The binder covered a patch of β-strands and neighboring loops on a GNAT family N-acetyltransferase from Streptomyces, a surface that mixes hydrophobic side chains with acidic and basic ones. All structures were modelled, and every verdict on whether binding rose, fell or held came from computation rather than experiment.

Target sequence: MDLTALRLEAAAGPTGPALLLRPWTATDAPALVETYRDAVLRRWTGGAVDDEASAAGWVREQERGRATGERFAFAVVERRPDGTEGALAGHVVLKRPVAGAPGAEVGYWTAGHARGRGVAPRALDALVDWAFAAFAEDGLTRLELLHQQDNTASCRVAEKTGFALTGLLPAAPPAFPLAGHLHTVVRAAQQEDREAARQEGRKADRRGDRET

Starting binder: MKIKDIYFKADPDTFVKDVLEEVRKEYPDAIIYMRLFRPVDPGSPDLILRVYLRKPDGEVIELNFFLKA

Predicted starting complex, target first:
């Protein structure tokens, strides 16, 4: 599978048009600059894109991550009724800091003009289905979505996409001044591997047994 | 791919330090990534430290250390 050219689709929802998820490209830099003028986006992303030079650098980092397999970022673009690309509506990303691990992280943001139209849940659903299918043979069975506890919009997105609240993350000021939420979706059983691992060794005190 | 769930006896104040000491004894220079969190499900341990290791042969292991007081 050629992951560098991959395109995903999300059907039109009740509140908005169909979405195209495609790799970020250098030609997106002007739209990215415009998008990053939104104060809500800047608050939650922590990163600054101030001009086309920094936007181009940001895009190159997404391209590099895709080339190394560590980060699969998609520009989320609205489809016009004629099927052509419309406005930039957001971003979704699969982050795999540990290739071969059973877990990975997802992230997203929504452009200011596109909020309230189901963009994030629809795009995230498409990313999740793709990620589990694409990395099934690599052992991927768990995806995590993290957000600050006061980001209630992200909590609603997690609920809509089946990412159950599974943990609380300690605050890490100054970047993360409040505790965070850890939301998780689990797919496809790796039960045989986990049972075997539980039986293999006794480290520290004793091996844990996982209850259903 | 391997996941191991380990009940680890420690004081909450030294849990992370003690886990990292034990992991480094067995797997020197193997830790890639870790995440500390408080699971929310009833009956869960108070804290989990999830540690990802890359063994010399390239295999990745996920260790979940469950705090046991």
């Amino acid at each position: 599978m050629d992951l560098t050219a991959l395109r995903l689709e999300a059907a039109a929802g009740p509140t908005g048009p169909a979405l195209l998820l495609r790799p970020w490209t250098a030609t997106d830099a002007p739209a990215l600059v415009e998008t990053y003028r939104d104060a809500v986006l800047r608050r939650w992303t922590g990163g600054a894109v101030d001009d086309e030079a920094s936007a181009a650098g940001w895009v190159r980092e997404q391209e590099r991550g895709r080339a190394t397999g560590e980060r699969f970022a998609f520009a989320v673009v609205e489809r016009r009724p004629d099927g052509t690309e419309g406005a930039l509506a957001g971003h979704v990303v699969l982050k795999r800091p540990v290739a071969g691990a059973p877990g990975a992280e997802v992230g997203y943001w929504t452009a200011g003009h596109a909020r309230g139209r189901g963009v994030a849940p629809r795009a995230l659903d498409a990313l999740v289905d793709w990620a589990f299918a694409a990395f099934a043979e690599d052992g991927l069975t768990r995806l995590e979505l993290l957000h600050q506890q006061d980001n209630t919009a992200s909590c609603r997105v997690a609920e809509k996409t089946g990412f159950a609240l599974t943990g609380l993350l300690p605050a890490a000021p100054p970047a993360f001044p409040l505790a965070g939420h850890l939301h998780t979706v689990v797919r496809a059983a790796q039960q045989e591997d986990r049972e075997a691992a539980r039986q293999e060794g006794r480290k520290a005190d004793r091996r844990g047994d996982r209850e259903t | 791919m391997k996941i191991k769930d380990i009940y680890f006896k420690a004081d909450p104040d030294t849990f992370v330090k003690d886990v990292l000491e034990e992991v480094r004894k067995e797997y020197p220079d193997a830790i890639i990534y870790m995440r500390l969190f408080r699971p929310v499900d009833p009956g869960s341990p108070d804290l989990i430290l999830r540690v990802y290791l890359r063994k010399p042969d390239g295999e990745v292991i996920e260790l979940n250390f469950f705090l046991k007081a």

Each trial was made on the parent, meaning the best design up to that point. Below, residues numbered up to 69 belong to the binder, and all higher numbers belong to the target.

## Trial 1: I31K and P45N

Neither Ile31, on the binder's second strand, nor Pro45, in a loop, had a steady contact with the target. With I31K and P45N applied, predicted binding was sharply reduced, and no reliable complex emerged. The contacts did not explain this, though a new charge on the strand or a looser loop may have disturbed the binder's fold.

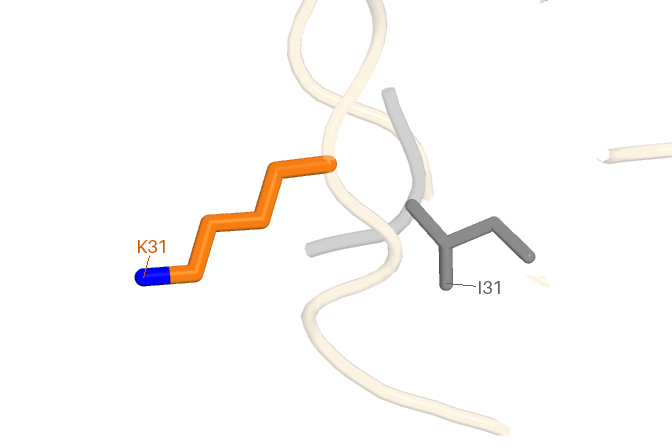
I31K, with the old side chain in gray and the new one in orange; target residues, blue in these close-ups, are too distant to appear. Dashes in these pictures mark polar contacts in a single prediction; some don't hold up in repeat predictions, and the text doesn't count them.

## Trial 2: I6Y and R50Q

Ile6, on the first strand, grazed the target's Arg206. Arg50, on the third, formed a salt bridge with Glu144 while sitting close to the like-charged Arg142. The computed call for I6Y with R50Q was that binding went down. In a shifted pose, Tyr6 only brushed Gln199 and Glu200, and Gln50 only brushed Arg142 and Glu144. The binder's Arg35 also lost its salt bridge to Glu105 and its packing on Leu146, so the cost may have spread beyond the substituted positions.

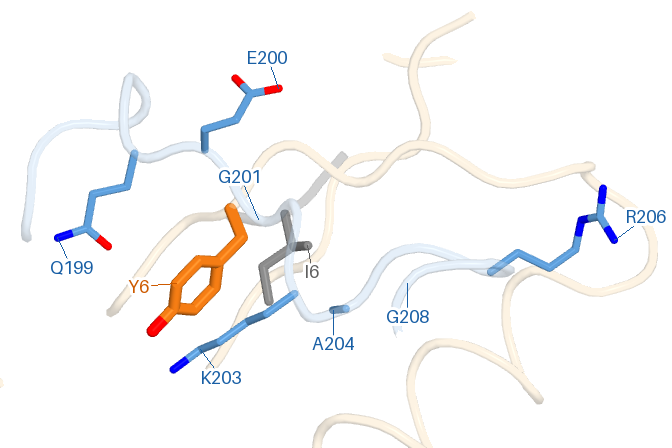
I6Y, shown with target residues including Gln199, Glu200 and Arg206.

## Trial 3: R50E and E62K

These substitutions reversed opposite charges. Arg50 had paired with the target's Glu144, while Glu62, on the fourth strand, had paired with Arg142 and rested against Pro102. The predicted outcome was a loss of binding. The pose moved and Glu50 picked up a salt bridge to Arg142, but it also lay near Glu144, and Lys62 lay near Arg142. Those repulsions probably outweighed the new pairing.

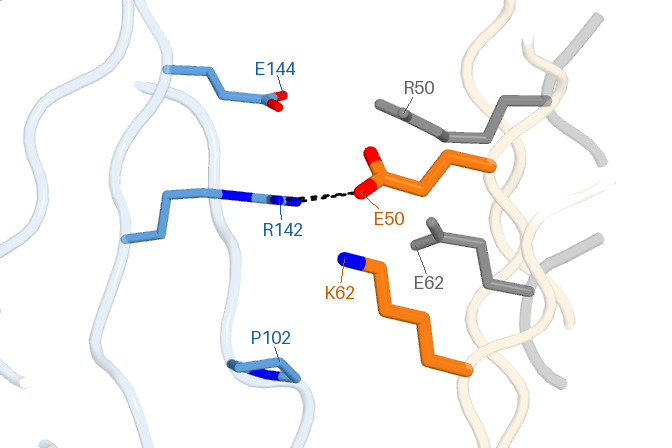
R50E and E62K beside the target's Pro102, Arg142 and Glu144.

## Trial 4: I3L and K4R

On the first strand, Ile3 leaned on the target's Pro102 and Arg194, while Lys4 had no lasting contact. In the I3L/K4R variant, the modelled interaction was weaker than in the parent. Neither new side chain engaged the target, the binder shifted, and its Asp5 lost a salt bridge to Arg194. Leucine may have suited the spot less well than β-branched isoleucine, although K4R could have contributed.

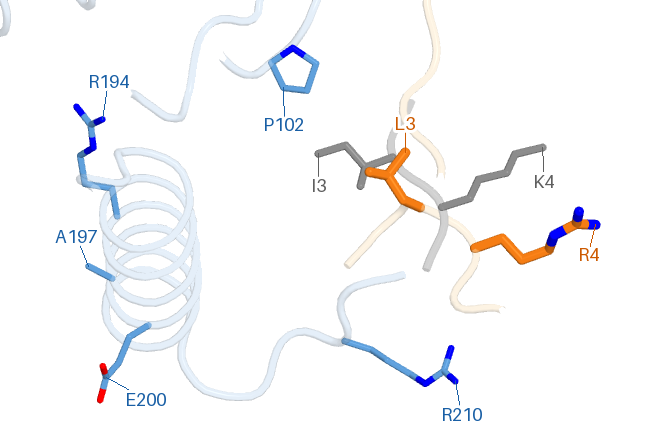
I3L and K4R, with nearby target residues including Pro102 and Arg194.

## Trial 5: M1G and R38Y

Met1, at the binder's N-terminus, had no regular partner. Arg38, on the second strand, made a backbone-to-backbone hydrogen bond with the target's Leu168. With M1G and R38Y applied, binding was predicted to be maintained, and the parent was kept. Tyr38 preserved that bond, which needs no particular side chain, and laid its ring against Leu168 and Pro170. Gly1 grazed Gly100. The pose shifted and the Asp5–Arg194 salt bridge disappeared, perhaps cancelling any benefit from the ring.

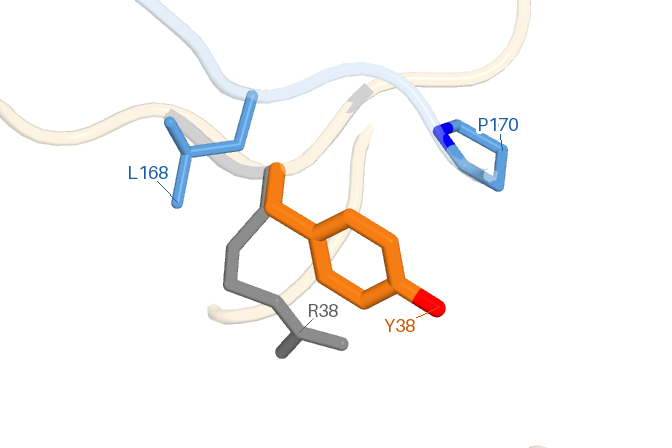
R38Y next to the target's Leu168 and Pro170.

## Trial 6: R35N and K68Y

Arg35, on the second strand, formed salt bridges with the target's Glu105 and Glu144 and lay against Leu146 and Leu169. Lys68, on the fourth strand, was not engaged. Here the prediction for R35N with K68Y was that binding went far down. Asn35 hardly reached Glu144, and Tyr68 found no partner. The likely reason was that a short, neutral amide supplied neither arginine's charge nor its long nonpolar stem.

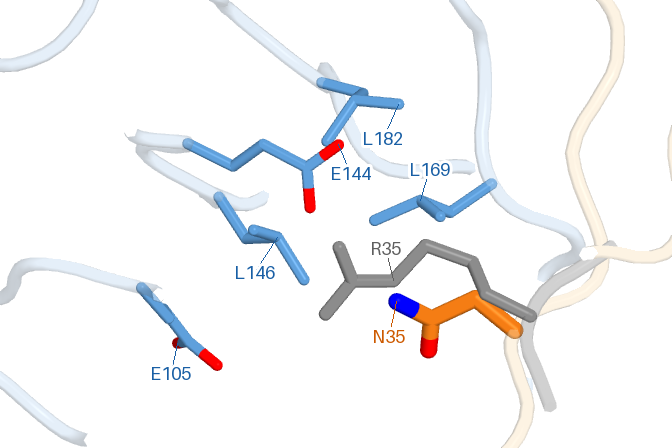
R35N among the target's Glu105, Glu144, Leu146, Leu169 and Leu182.

## Trial 7: F8Y and R35M

F8Y added a hydroxyl to a first-strand residue with no steady target contact, and R35M replaced the arginine that spanned the target's glutamates and leucines. The computed outcome was a large loss of binding, with no dependable pose. Methionine is long and hydrophobic but cannot form salt bridges, which suggested that length alone was insufficient here. An effect of Tyr8 could not be excluded.

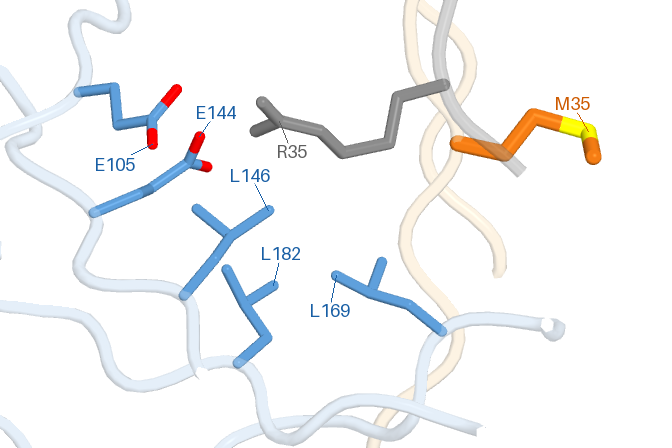
R35M, with the target's Glu105, Glu144 and surrounding leucines.

## Trial 8: R35D and P39I

R35D put an acid in place of the arginine paired with Glu105 and Glu144. P39I replaced a second-strand proline that lightly touched the target's Thr166 and Gly167. In this variant, predicted binding was much weaker than in the parent, and the model could not place the binder with confidence. Aspartate would presumably have been repelled by the glutamates, and removing the proline may also have altered the backbone.

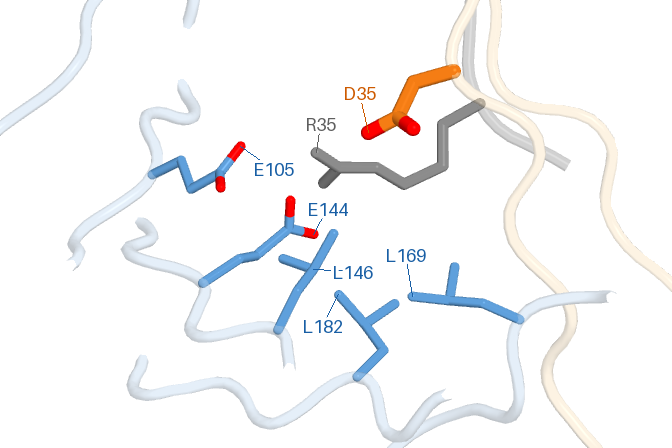
R35D overlaid on the parent's pose, near the target's Glu105, Glu144 and Leu146.

## Trial 9: L20M and I32F

Leu20, in the binder's helix, had no steady target contact, while Ile32, on the second strand, rested on the target's Val98. With L20M and I32F applied, predicted binding was enhanced, and this design became the parent. The pose shifted, Met20 remained unengaged, and Phe32 only skimmed Val98. These contacts did not account for the gain. Altered packing within the binder might have, but neither substitution could be credited alone.

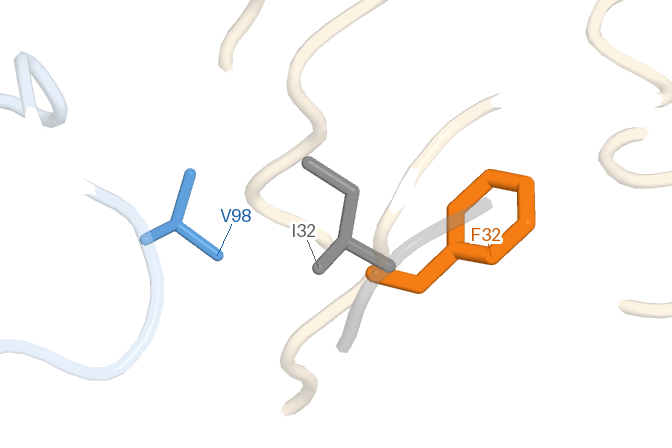
I32F beside the target's Val98.

## Trial 10: V60L and E62S

On the fourth strand, Val60 sat against the target's Gly100 and Ala101, and Glu62 touched Pro102 and paired with Arg142. The modelled call for V60L with E62S was that binding fell. In the shifted complex, Leu60 kept valine's partners, but Ser62 had none. The missing salt bridge was the more obvious suspect, since serine is too short and lacks the charge to replace glutamate.

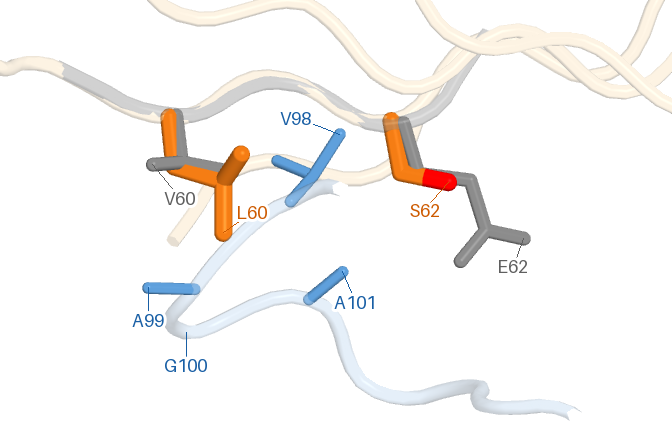
V60L and E62S, with the old binder overlaid on the new pose, by the target loop from Val98 to Ala101.

## Trial 11: I31F and R35S

In this parent, Ile31 grazed the target's Val98, and Arg35 paired with Glu105 and Glu144 while lying against Leu146 and Leu182. The expected outcome of I31F with R35S was a loss of binding. Phe31 settled onto Val98, and the binder's Val40 and Arg50 gained packing on Leu168 and Arg142, respectively. Ser35, however, made no lasting contact, and the added packing apparently could not make up for the arginine.

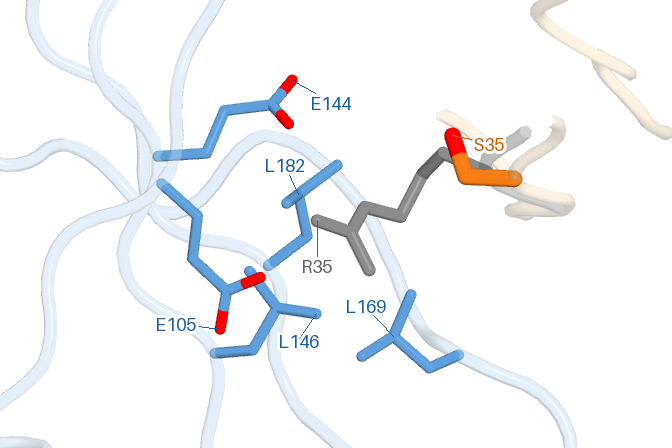
R35S, shown with the target's Glu105, Glu144, Leu146, Leu169 and Leu182.

## Trial 12: L36A and P39S

Both positions lay on the second strand, where Leu36 rested on the target's Pro170 and Pro39 skimmed Thr166 and Gly167. In the L36A/P39S variant, computed binding was weaker than in the parent. Ala36 only brushed Leu169 and Pro170, and Ser39 only brushed Thr166, although Val40 gained contact with Leu168. Lost hydrophobic bulk, a more flexible backbone, or both could have been responsible.

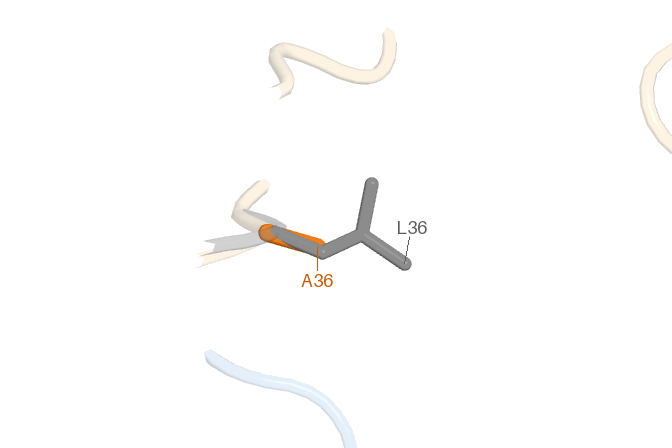
L36A, with the old binder overlaid on the new pose and no target residue near enough to draw.

## Trial 13: Y33S and V40L

Tyr33, on the second strand, touched the target's Pro97 and hydrogen-bonded to Glu105. Val40, in the following loop, covered Leu165, Thr166 and Gly167 and made a backbone hydrogen bond with Thr166. With Y33S and V40L applied, binding was predicted to improve, and both were carried into the new parent. The pose shifted, leaving Ser33 in slight contact with Pro97 and Val98. Leu40 kept all of valine's interactions and also reached Leu168. That longer hydrophobic reach plausibly helped, though the smaller residue at 33 may also have let the binder settle differently.

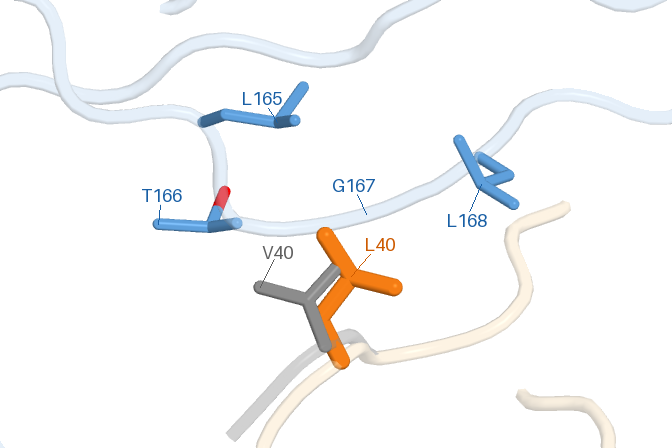
V40L against the target's Leu165, Thr166, Gly167 and Leu168.

## Trial 14: F32I and R38Y

F32I restored the original residue where Phe32 grazed the target's Val98, and R38Y replaced the arginine whose backbone bonded to Leu168. The call for this pair was that predicted binding went down. Ile32 regained packing on Val98, and Tyr38 kept the backbone bond while adding contact with Leu168 and Pro170. Other contacts formed too, but in the shifted pose the binder's Tyr52 came away from Val98 and Gly103. Because R38Y had been tolerated alongside M1G, suspicion leaned toward the reversion, although the parents differed.

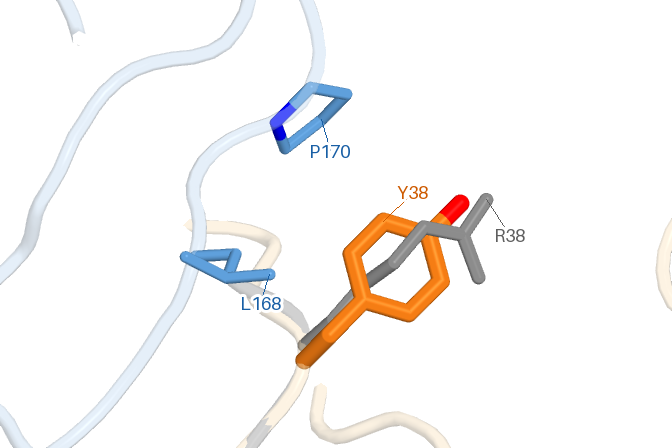
R38Y with the target's Leu168 and Pro170.

## Trial 15: L40F and D41K

In the binder's loop, Leu40 covered the target stretch from Leu165 to Leu168, while Asp41 had no steady partner. The modelled outcome of L40F with D41K was a loss of binding. Phe40 retained the backbone bond to Thr166 and packing on Leu165 and Thr166, but lost Gly167 and Leu168. Lys41 stayed unengaged, and Arg50 regained a salt bridge to Glu144. A rigid ring probably fitted this surface less well than leucine, though the charge reversal may have mattered too.

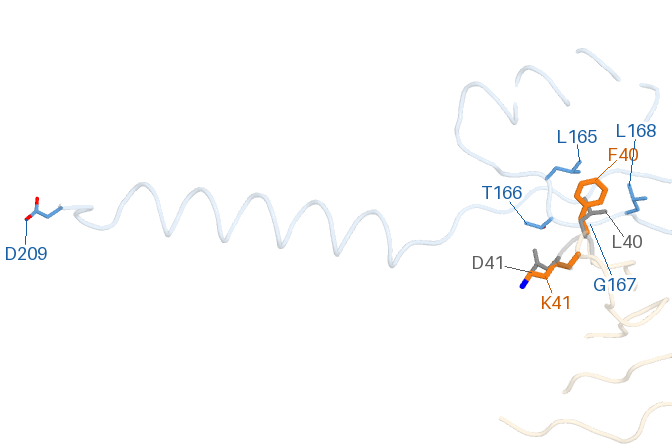
L40F and D41K, with the target's Leu165 through Leu168 and Asp209.

## Trial 16: R54M and E62P

Arg54, on the third strand, lay against the target's Ala99, and Glu62 formed its salt bridge with Arg142. In the R54M/E62P variant, predicted binding was far weaker than in the parent, and no trustworthy pose was found. Proline removed both the charge and a backbone NH, so it may have disrupted the fourth strand as well as the salt bridge. The share due to Met54 was unknown.

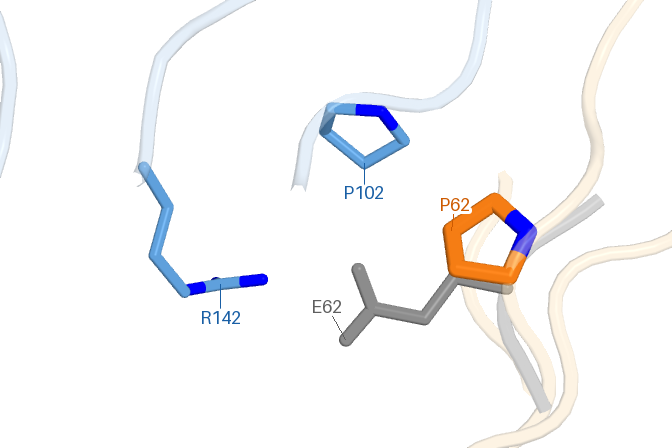
E62P overlaid on the parent's pose, near the target's Pro102 and Arg142.

## Trial 17: L47Y and V60K

Leu47, on the third strand, just touched the target's Pro170, and Val60 sat on Gly100 and Ala101. With L47Y and V60K applied, computed binding was greatly reduced. Tyr47 still only grazed Pro170, while Lys60 left valine's partners for a salt bridge with the target's Glu70. The binder shifted, Arg35 lost Glu144, and Tyr52 lost Ala101 and Pro102, despite some new contacts elsewhere. Lysine may have drawn the binder out of position to satisfy its charge.

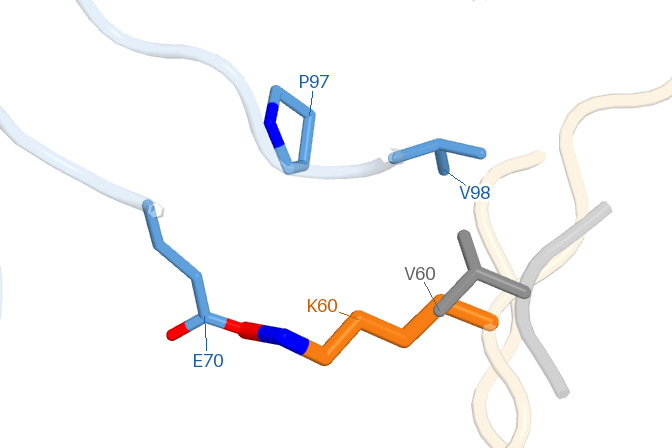
V60K, with the old binder overlaid on the new pose, near the target's Glu70, Pro97 and Val98.

## What the target wants from a binder

The best design came from trial 13 and carried L20M, I32F, Y33S and V40L. It was predicted to bind better than the starting binder, with a confidently modelled interface.

Final binder: MKIKDIYFKADPDTFVKDVMEEVRKEYPDAIFSMRLFRPLDPGSPDLILRVYLRKPDGEVIELNFFLKA

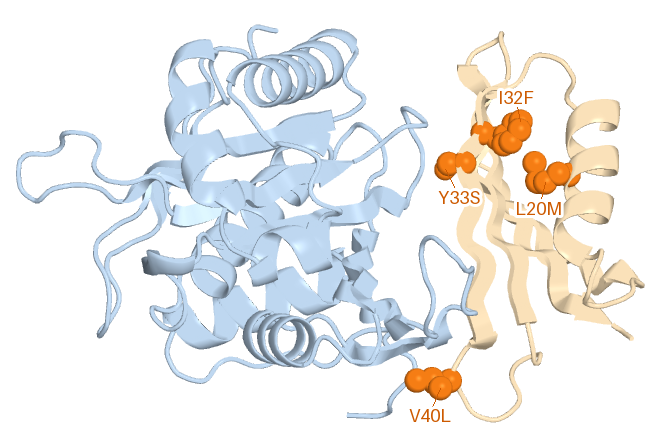
The final complex, with the target in pale blue, the binder in pale orange, and side chains that differ from the start as orange spheres.

Since substitutions came in pairs, lessons about single positions remained inferences. Most consistently, the predictions favored arginine at binder position 35, pairing with the target's Glu105 and Glu144 and lying against Leu146. They also favored glutamate at 62, opposite Arg142. Every variant that replaced either fared worse. Arginine at 50 was preferred too, though less clearly, as its salt bridge was absent from the final model.

Along the target stretch from Leu165 to Leu168, the predictions favored backbone hydrogen bonds from binder positions 38 and 40, with a medium-sized aliphatic side chain such as leucine at 40. Nearby, Leu36 covered the target's Pro170, and Phe37, never varied, covered Leu182. The target loop around Val98 to Pro102 was met by compact, nonpolar Val60, by Arg54 and Met1, and by Tyr52, also never varied, which hydrogen-bonded to Arg142. Met20 with Phe32, and Ser33 with Leu40, were favored as pairs.

The predictions argued against short, neutral or acidic residues at 35, charge reversal or proline at 62, lysine at 60, an aromatic ring at 40, and trimming Leu36. They also warned against trading established interactions for new ones, since several variants gained contacts while losing predicted binding.